The target is an MD-2-related lipid-recognition domain-containing protein from flowering plants (Mesangiospermae), possibly a single domain of it: MTFAEKGADYPVKVSGVNMSPYPIERGKPATFDISATTGDQISKGKLVIDVNYFFLHVHHGVYDLCEETSCPVYVGDFVLSHQQTLPSFTPPGSYTLTMQMIGEDGKQLTCITFGFSIGFVPVADN

The starting design is a 63-residue helical minibinder: SQDSPKEEIEWLRRMVGIADLVANDPAMRARIEAKVGKERADGVQEYLRDNKVDAEAFLKKLQ

Here is the predicted structure of the unmutated complex.
């Protein structure tokens, strides 16, 4: 799916973003898979997630990178998986997720943004 | 993250705050409408209004 980098010359290069299931359903687990390549070994770090609803910041989460992928992450390709369950009260509309990887020394390894929607189309499978 | 009761409570609190903002700020309504159109913006506003009271009651029950 479509994503955008928020800067240039990151040591981690993201090549793909996938959501499962798609479309995401409120109240059910959703998995975000990030395919990337690193030029340097990553021993530990943090995954920082910020979510906006339209223009309003609604979520900030900081997660242990090594719970989202296998550490150490060796030079080359890797996949990072983050699972989130949206509350059953999650309103319909347009959402934007910004994901950062932060290395053990606080350096930003990458920053990407991508969008998703929650059901303007019916929740008829109630 | 799988410690979902705490995260769900935080999401509910934020959604209540958003309902208040959308109800009280005509510029915010206009920005939503510009992005998704009048009918969908009406639906968003109605959803937020209708669920705010239930969300607040639900949050109090969990304390």
């Amino acid at each position: 799916m479509t994503f955008a980098e928020k800067g240039a010359d990151y040591p981690v290069k993201v090549s793909g973003v996938n959501m499962s299931p798609y479309p995401i359903e409120r109240g059910k687990p959703a998995t975000f898979d990030i395919s990337a390549t690193t030029g340097d070994q990553i021993s530990k770090g943090k995954l920082v997630i910020d979510v906006n609803y339209f223009f309003l910041h609604v979520h900030h989460g900081v997660y242990d990178l090594c719970e989202e992928t296998s550490c150490p992450v060796y030079v080359g390709d890797f996949v990072l998986s983050h699972q989130q369950t949206l509350p059953s009260f999650t309103p319909p509309g347009s959402y934007t997720l910004t994901m950062q990887m932060i290395g053990e020394d606080g350096k930003q390894l990458t920053c990407i943004t991508f969008g998703f929607s929650i059901g303007f189309v019916p929740v008829a499978d109630n | 993250s799988q410690d979902s009761p705490k995260e769900e409570i935080e999401w509910l609190r934020r959604m209540v705050g958003i309902a208040d903002l959308v109800a009280n700020d005509p510029a915010m309504r206009a920005r939503i409408e510009a992005k998704v159109g009048k009918e969908r913006a009406d639906g968003v506003q109605e959803y937020l209004r209708d669920n705010k009271v239930d969300a607040e009651a639900f949050l109090k029950k969990l304390q």

The site is largely hydrophobic. The binder's first two helices lie against the target segment from Tyr53 to His59, where Phe54 and Phe55 form a loop between strands. The first helix also reaches the target loop from Pro87 to Pro92, and the third lies along that loop and beside target Phe120. All structures and binding effects described here are predicted by computation, and none is measured.

Each variant carries substitutions in the binder and is compared with the working design, the best sequence up to that point. The first changes Gln2 to Glu in the N-terminal loop, where the glutamine has no stable contact with the target. Predicted affinity is essentially unchanged. The glutamate finds no partner either, which probably explains the indifference to its charge. Elsewhere, binder Arg14 shifts its hydrogen bond from the backbone of target Val58 to that of His57.

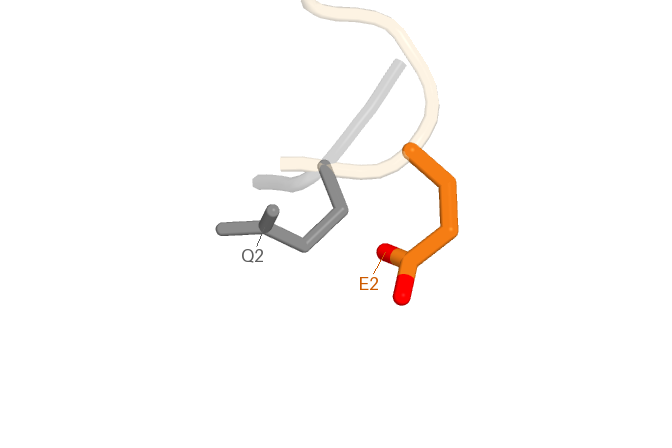
Gln2 to Glu, with the old binder laid onto the new pose, the old side chain gray and the new one orange; target residues, blue in close-ups, are too distant to appear here. The close-ups each come from a single predicted structure, whose polar contacts are dashed; the description keeps to bonds found in a majority of the models.

The next variant combines Ile18 to Val with Tyr47 to Leu. Ile18, in helix 1, touches target Tyr53, Leu56 and Val58, while Tyr47, in helix 3, lies along target Phe89, Thr90, Pro91 and Pro92. The variant ranks lower. It cannot be placed reliably on the target, so its contacts are unknown. Both side chains shrink, and lost packing at either position could be responsible.

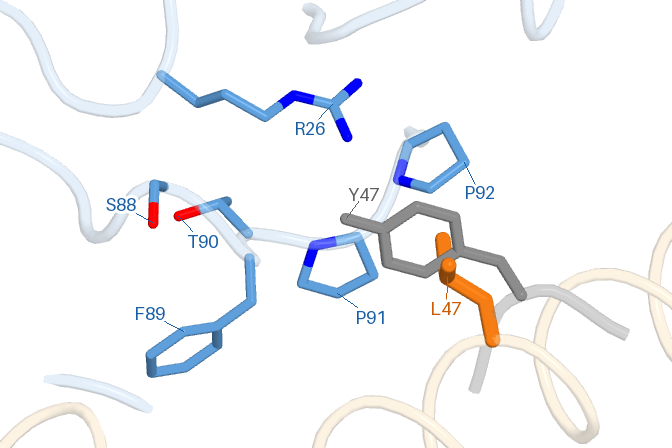
Tyr47 to Leu, with target Arg26 and the loop from Ser88 to Pro92.

In helix 2, Met28 to Phe replaces a residue that rests against target Phe55 and Leu56. The calculation shows no real preference. The ring touches the same pair, suggesting that either hydrophobic side chain covers this patch adequately. A hydrogen bond also appears between binder Asp3 and target Gln84, without evident benefit.

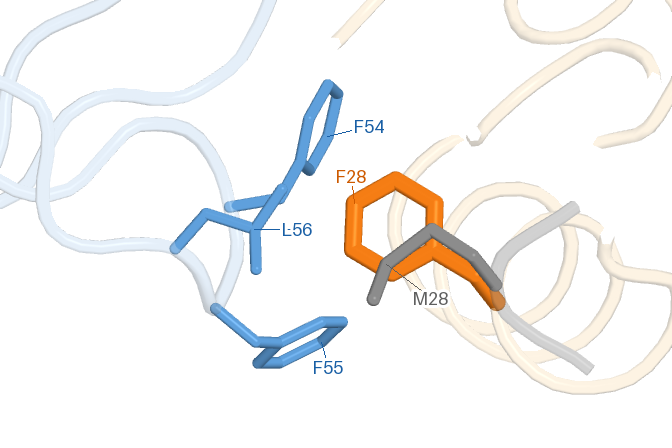
Met28 to Phe, beside target Phe54, Phe55 and Leu56.

Ser1 to His is paired with Tyr47 to Met. The serine has no consistent target partner, whereas the tyrosine covers the target loop from Phe89 to Pro92. The result is a poorer predicted binder, with no dependable binding pose. A flexible methionine may be an inadequate replacement for a flat ring against prolines, although the two substitutions are not separated.

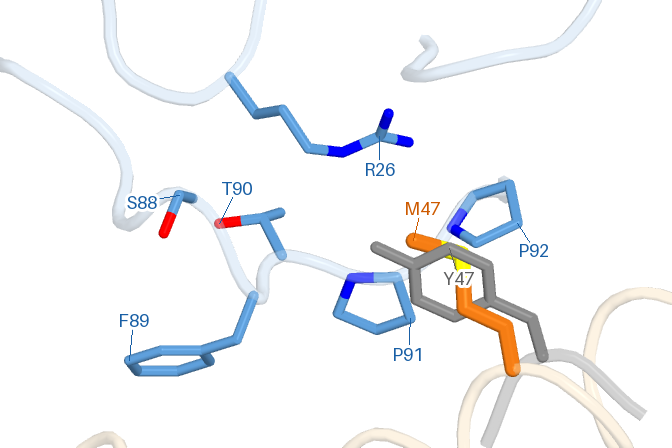
Tyr47 to Met, near target Arg26, Phe89, Thr90, Pro91 and Pro92.

Trp11 to Gln removes a large helix 1 ring that contacts target Val58, His59 and Pro87. This variant ranks about level with the working design. The glutamine touches target Phe89 instead. Despite its size, the tryptophan appears to contribute little net advantage in this setting.

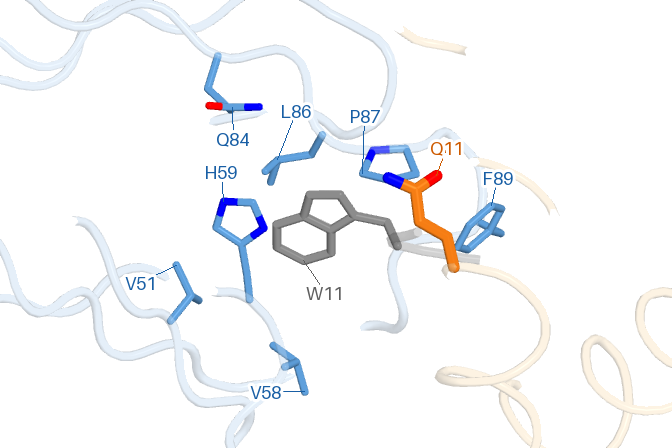
Trp11 to Gln, among target residues including Val58, His59, Pro87 and Phe89.

Arg31 to Ala shortens a helix 2 side chain that leans on target Phe55. Predicted affinity holds steady. Alanine still reaches that ring, and binder Met28 adds a contact with target Tyr53, so the arginine's length and charge seem dispensable.

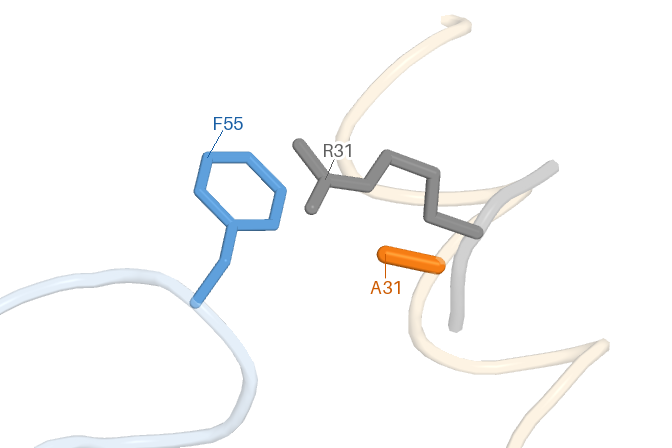
Arg31 to Ala, next to target Phe55.

Ile18 to Gln and Tyr47 to Gln are made together, replacing the side chains that meet target Tyr53, Leu56 and Val58 and the target loop from Phe89 to Pro92, respectively. The pair is disfavored by the calculation, and no trustworthy pose emerges. Polar amides are costly to bury without hydrogen-bond partners, which could matter at either position. Every variant that has lost Tyr47 ranks lower, pointing to a role for its ring, but each also carries a second substitution.

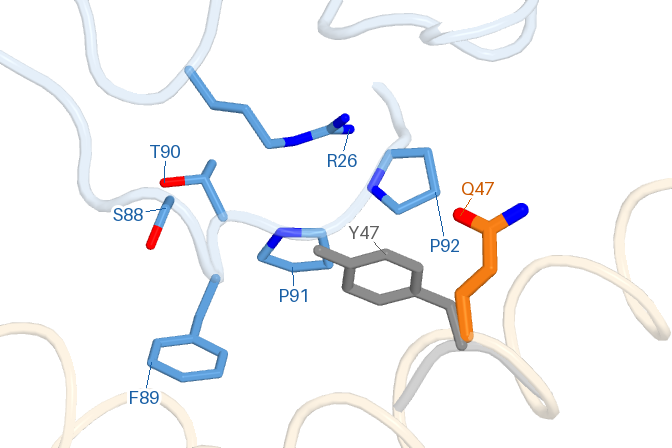
Tyr47 to Gln, with the variant laid onto the earlier design's pose beside target Arg26 and Ser88 to Pro92.

Met15 to Phe alters a helix 1 residue that only grazes target Phe89. Predicted affinity rises sharply, and the substitution enters the working design. The new ring sits against target Phe89 and Pro91. Helix 3 gains contacts too: binder Arg40 hydrogen-bonds to the backbone of target Val121, binder Tyr47 reaches target Arg26, and binder Asn51 meets target Phe89. The broad, rigid ring probably fills hydrophobic space that methionine leaves open, and it may help seat the neighboring helix.

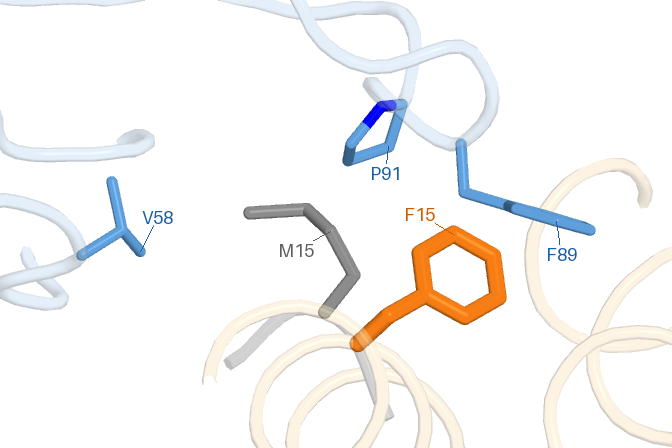
Met15 to Phe, with target Val58, Phe89 and Pro91.

On this background, Asn51 to Leu replaces the helix 3 amide that now touches target Phe89. The variant is a better predicted binder and becomes the working design. Leucine keeps the same partner, and a nonpolar side chain of similar size plausibly suits the phenyl ring better. Other contacts rearrange as well. Binder Glu7 meets target His59, and binder Trp11 trades target Pro91 for Val51 and a hydrogen bond to His59. The recently gained contacts with target Val121 and Arg26 disappear.

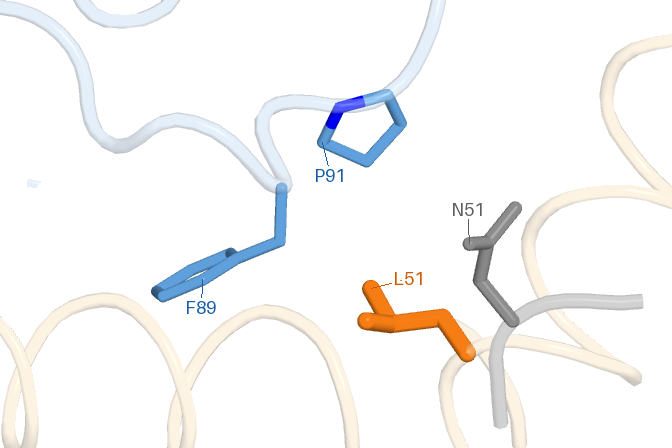
Asn51 to Leu, beside target Phe89 and Pro91.

Phe15 to Ile exchanges the ring for a branched aliphatic side chain. In the working design, the phenylalanine is surrounded by target Tyr53, Val58, Phe89, Thr90, Pro91 and Tyr95. The variant ranks far lower, so Phe15 stays. Isoleucine retains only target Pro91, and the contacts just gained by binder Glu7 and Trp11 are lost. Since methionine and isoleucine both fall well short, the position seems to need the reach and flat shape of an aromatic ring as well as hydrophobicity.

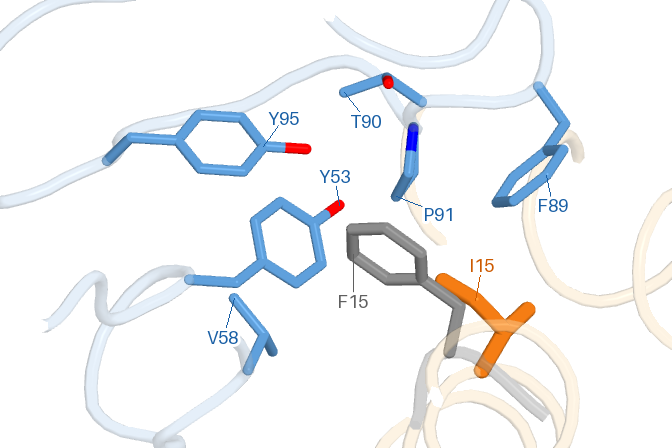
Phe15 to Ile, among target Tyr53, Val58, Phe89, Thr90, Pro91 and Tyr95.

Another variant joins Trp11 to Met with Val44 to Ile. At this stage Trp11 touches target Val51, Val58, His59, Leu86, Pro87 and Phe89 and hydrogen-bonds to the histidine, while Val44, in helix 3, touches target Phe54. The combination is favored by the calculation, and both substitutions are carried forward. Met11 keeps target Val58, His59, Pro87 and Phe89, and Ile44 spans target Phe54, Pro92 and Phe120. Binder Asp3 gains hydrogen bonds to target His59, Tyr63 and Gln84, while binder Glu7 and Leu48 lose target His59 and Tyr53, respectively. Isoleucine may fill a small gap, and the slimmer methionine may let the N-terminal loop approach, but neither can be credited alone.

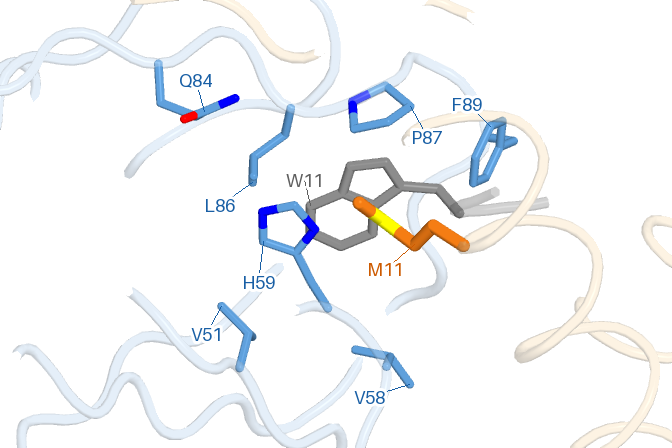
Trp11 to Met, with target residues including Val58, His59, Gln84, Pro87 and Phe89.

Glu46 to Tyr changes a helix 3 residue with no lasting target contact. The ranking hardly moves. Tyrosine does not engage the target either, and an aromatic ring presumably offers little without a surface to rest on.

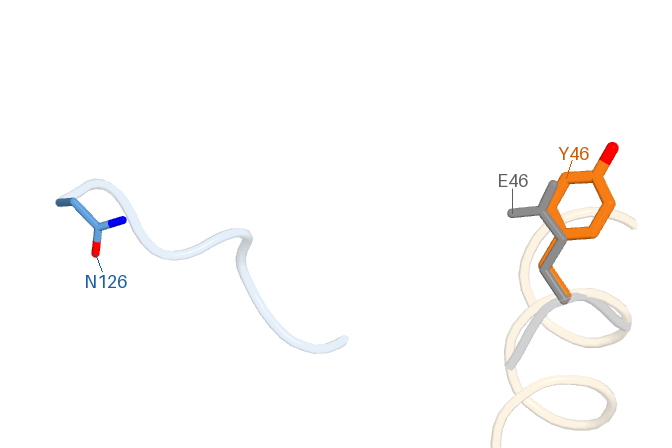
Glu46 to Tyr, with target Asn126.

Glu8 to Trp enlarges a helix 1 side chain that touches target Pro87. The two designs are comparable predicted binders. Tryptophan contacts that same proline and nothing more, so much of its added surface probably stays in solvent.

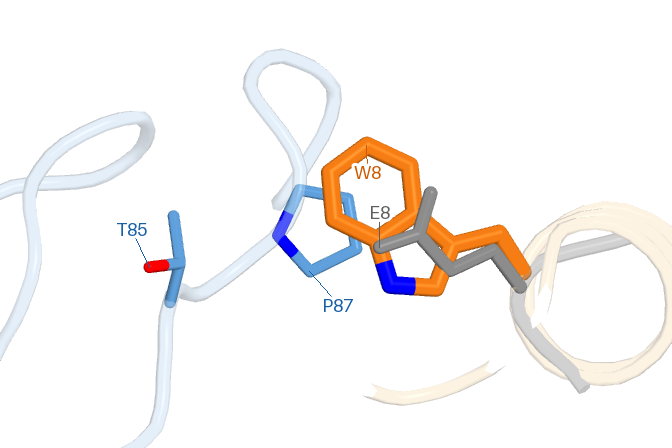
Glu8 to Trp, near target Thr85 and Pro87.

Lys35 to His affects a helix 2 residue lying against target Phe54. The calculation treats the two about equally. Histidine preserves the contact, suggesting that a small ring serves here as well as the hydrocarbon portion of lysine.

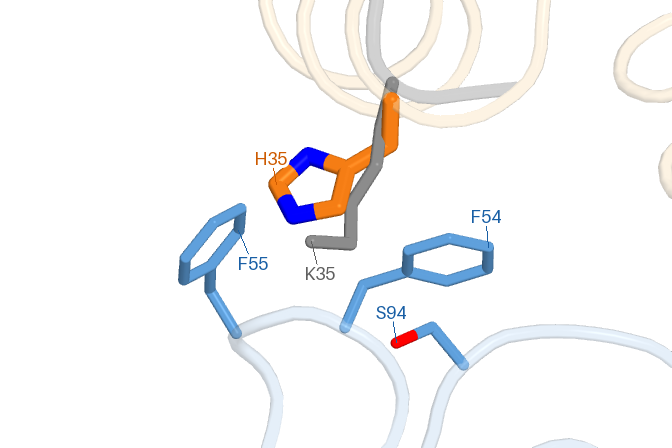
Lys35 to His, beside target Phe54, Phe55 and Ser94.

Ile18 to Trp places a bulky ring where isoleucine contacts target Tyr53 and Leu56. Predicted affinity falls. Tryptophan keeps both partners and adds target Phe55, and binder Val36 gains target Phe120, so the contacts do not explain the decline. One possibility is that the indole fits only with some strain.

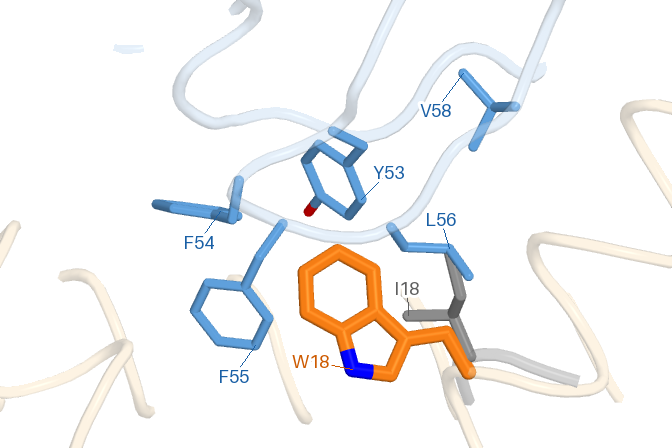
Ile18 to Trp, with target Tyr53, Phe54, Phe55, Leu56 and Val58.

Gln2 to Glu recurs in a different setting, since the glutamine now touches target Thr85 and hydrogen-bonds to its side chain and backbone. There is no appreciable change in predicted affinity. The glutamate loses these interactions, and binder Asp3 loses its bonds to target His59 and Tyr63. Such bonds from a flexible terminus may be worth little because water can replace them.

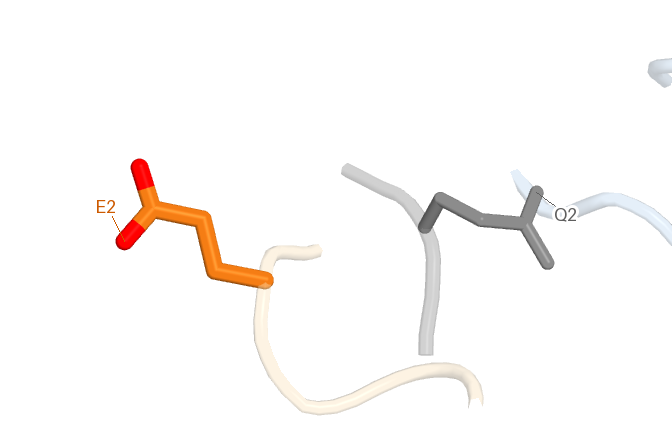
Gln2 to Glu, with the old binder laid onto the new pose and no target residue near enough to draw.

Ile44 to Trp replaces the side chain lodged among target Phe54, Pro92 and Phe120. This variant is a much poorer predicted binder. Tryptophan keeps target Phe120 and both touches and hydrogen-bonds to target Tyr53, but gives up Phe54 and Pro92. Binder Lys35 and Val36 also lose target Phe54, and binder Ile18 loses target Tyr53, although binder Leu51 gains target Pro91. A space that accepts valine or isoleucine is probably too small for the indole, which disrupts the surrounding packing.

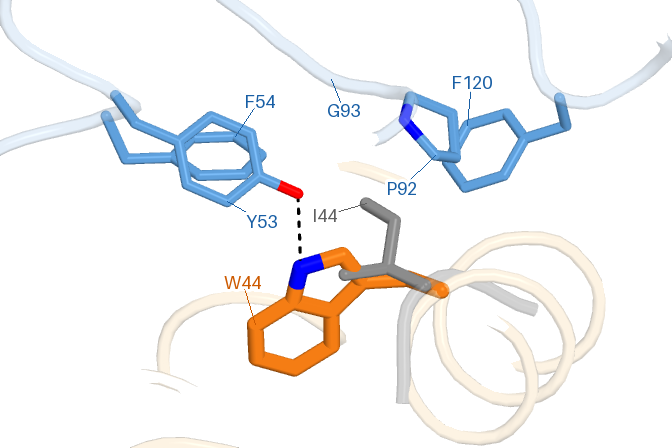
Ile44 to Trp, among target Tyr53, Phe54, Pro92, Gly93 and Phe120.

Gly43 to Ile adds a side chain where helix 3 just brushes target Phe120. The variant ranks alongside the working design. Isoleucine makes a definite contact with that ring, but perhaps too near the rim of the interface to matter.

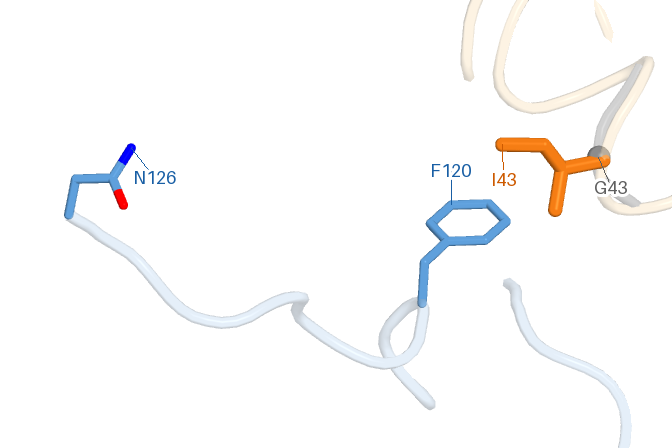
Gly43 to Ile, near target Phe120 and Asn126.

Glu8 to Gln is combined with Gly43 to Met; the glutamate rests on target Pro87, and the glycine skims target Phe120. Predicted affinity stays about where it was. Gln8 has only marginal contact with target Pro87 and Phe89, while Met43 lies against target Phe120. This agrees with the tolerance already seen at both positions, though small opposing effects cannot be excluded.

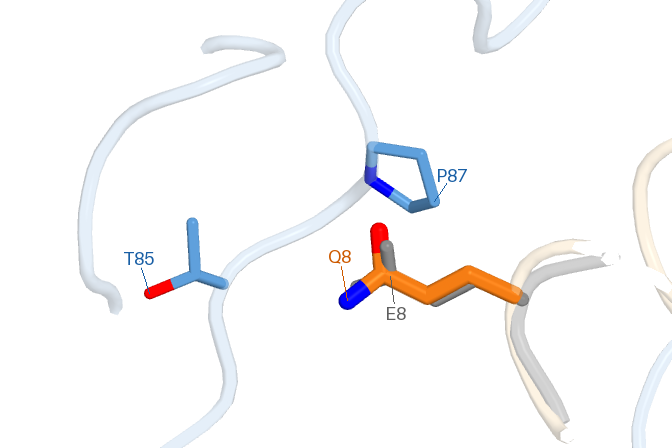
Glu8 to Gln, beside target Thr85 and Pro87.

The best design overall carries Trp11 to Met, Met15 to Phe, Val44 to Ile and Asn51 to Leu. It ranks far higher than the starting design, and its interface is predicted with confidence. Its sequence is: SQDSPKEEIEMLRRFVGIADLVANDPAMRARIEAKVGKERADGIQEYLRDLKVDAEAFLKKLQ

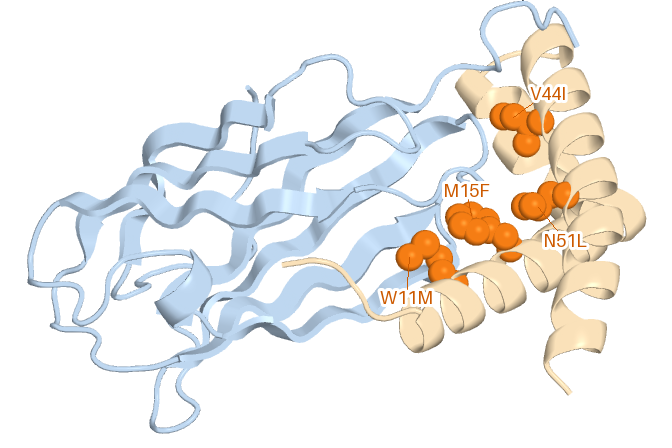
The whole final complex, with the target pale blue, the binder pale orange and the side chains that differ from the start shown as orange spheres.

The predictions favor a binder that fits nonpolar side chains closely to this target's aromatic residues and prolines. The clearest preference is for phenylalanine at binder position 15, bridging target Tyr53, Val58 and Tyr95 in the strands and Phe89 and Pro91 in the loop. Leucine is favored over asparagine at position 51, against target Phe89, and methionine at 11 and isoleucine at 44 are favored as a pair. Isoleucine remains the preferred residue at 18, beside target Tyr53 and Leu56. Binder Tyr47, which in the final model covers the proline-rich loop and hydrogen-bonds to the backbone of target Phe89 and Thr90, appears worth keeping, though that evidence comes from paired substitutions.

The calculations argue against an aliphatic residue in place of binder Phe15, tryptophan at 18 or 44, and smaller or more polar residues at 18 and 47 together. They are largely indifferent to the substitutions tried at binder positions 2, 8, 28, 31, 35, 43 and 46. Predicted affinity thus appears to depend on side chains of suitable size and shape in the hydrophobic center, with little gained from extra bulk or hydrogen bonds at the edge.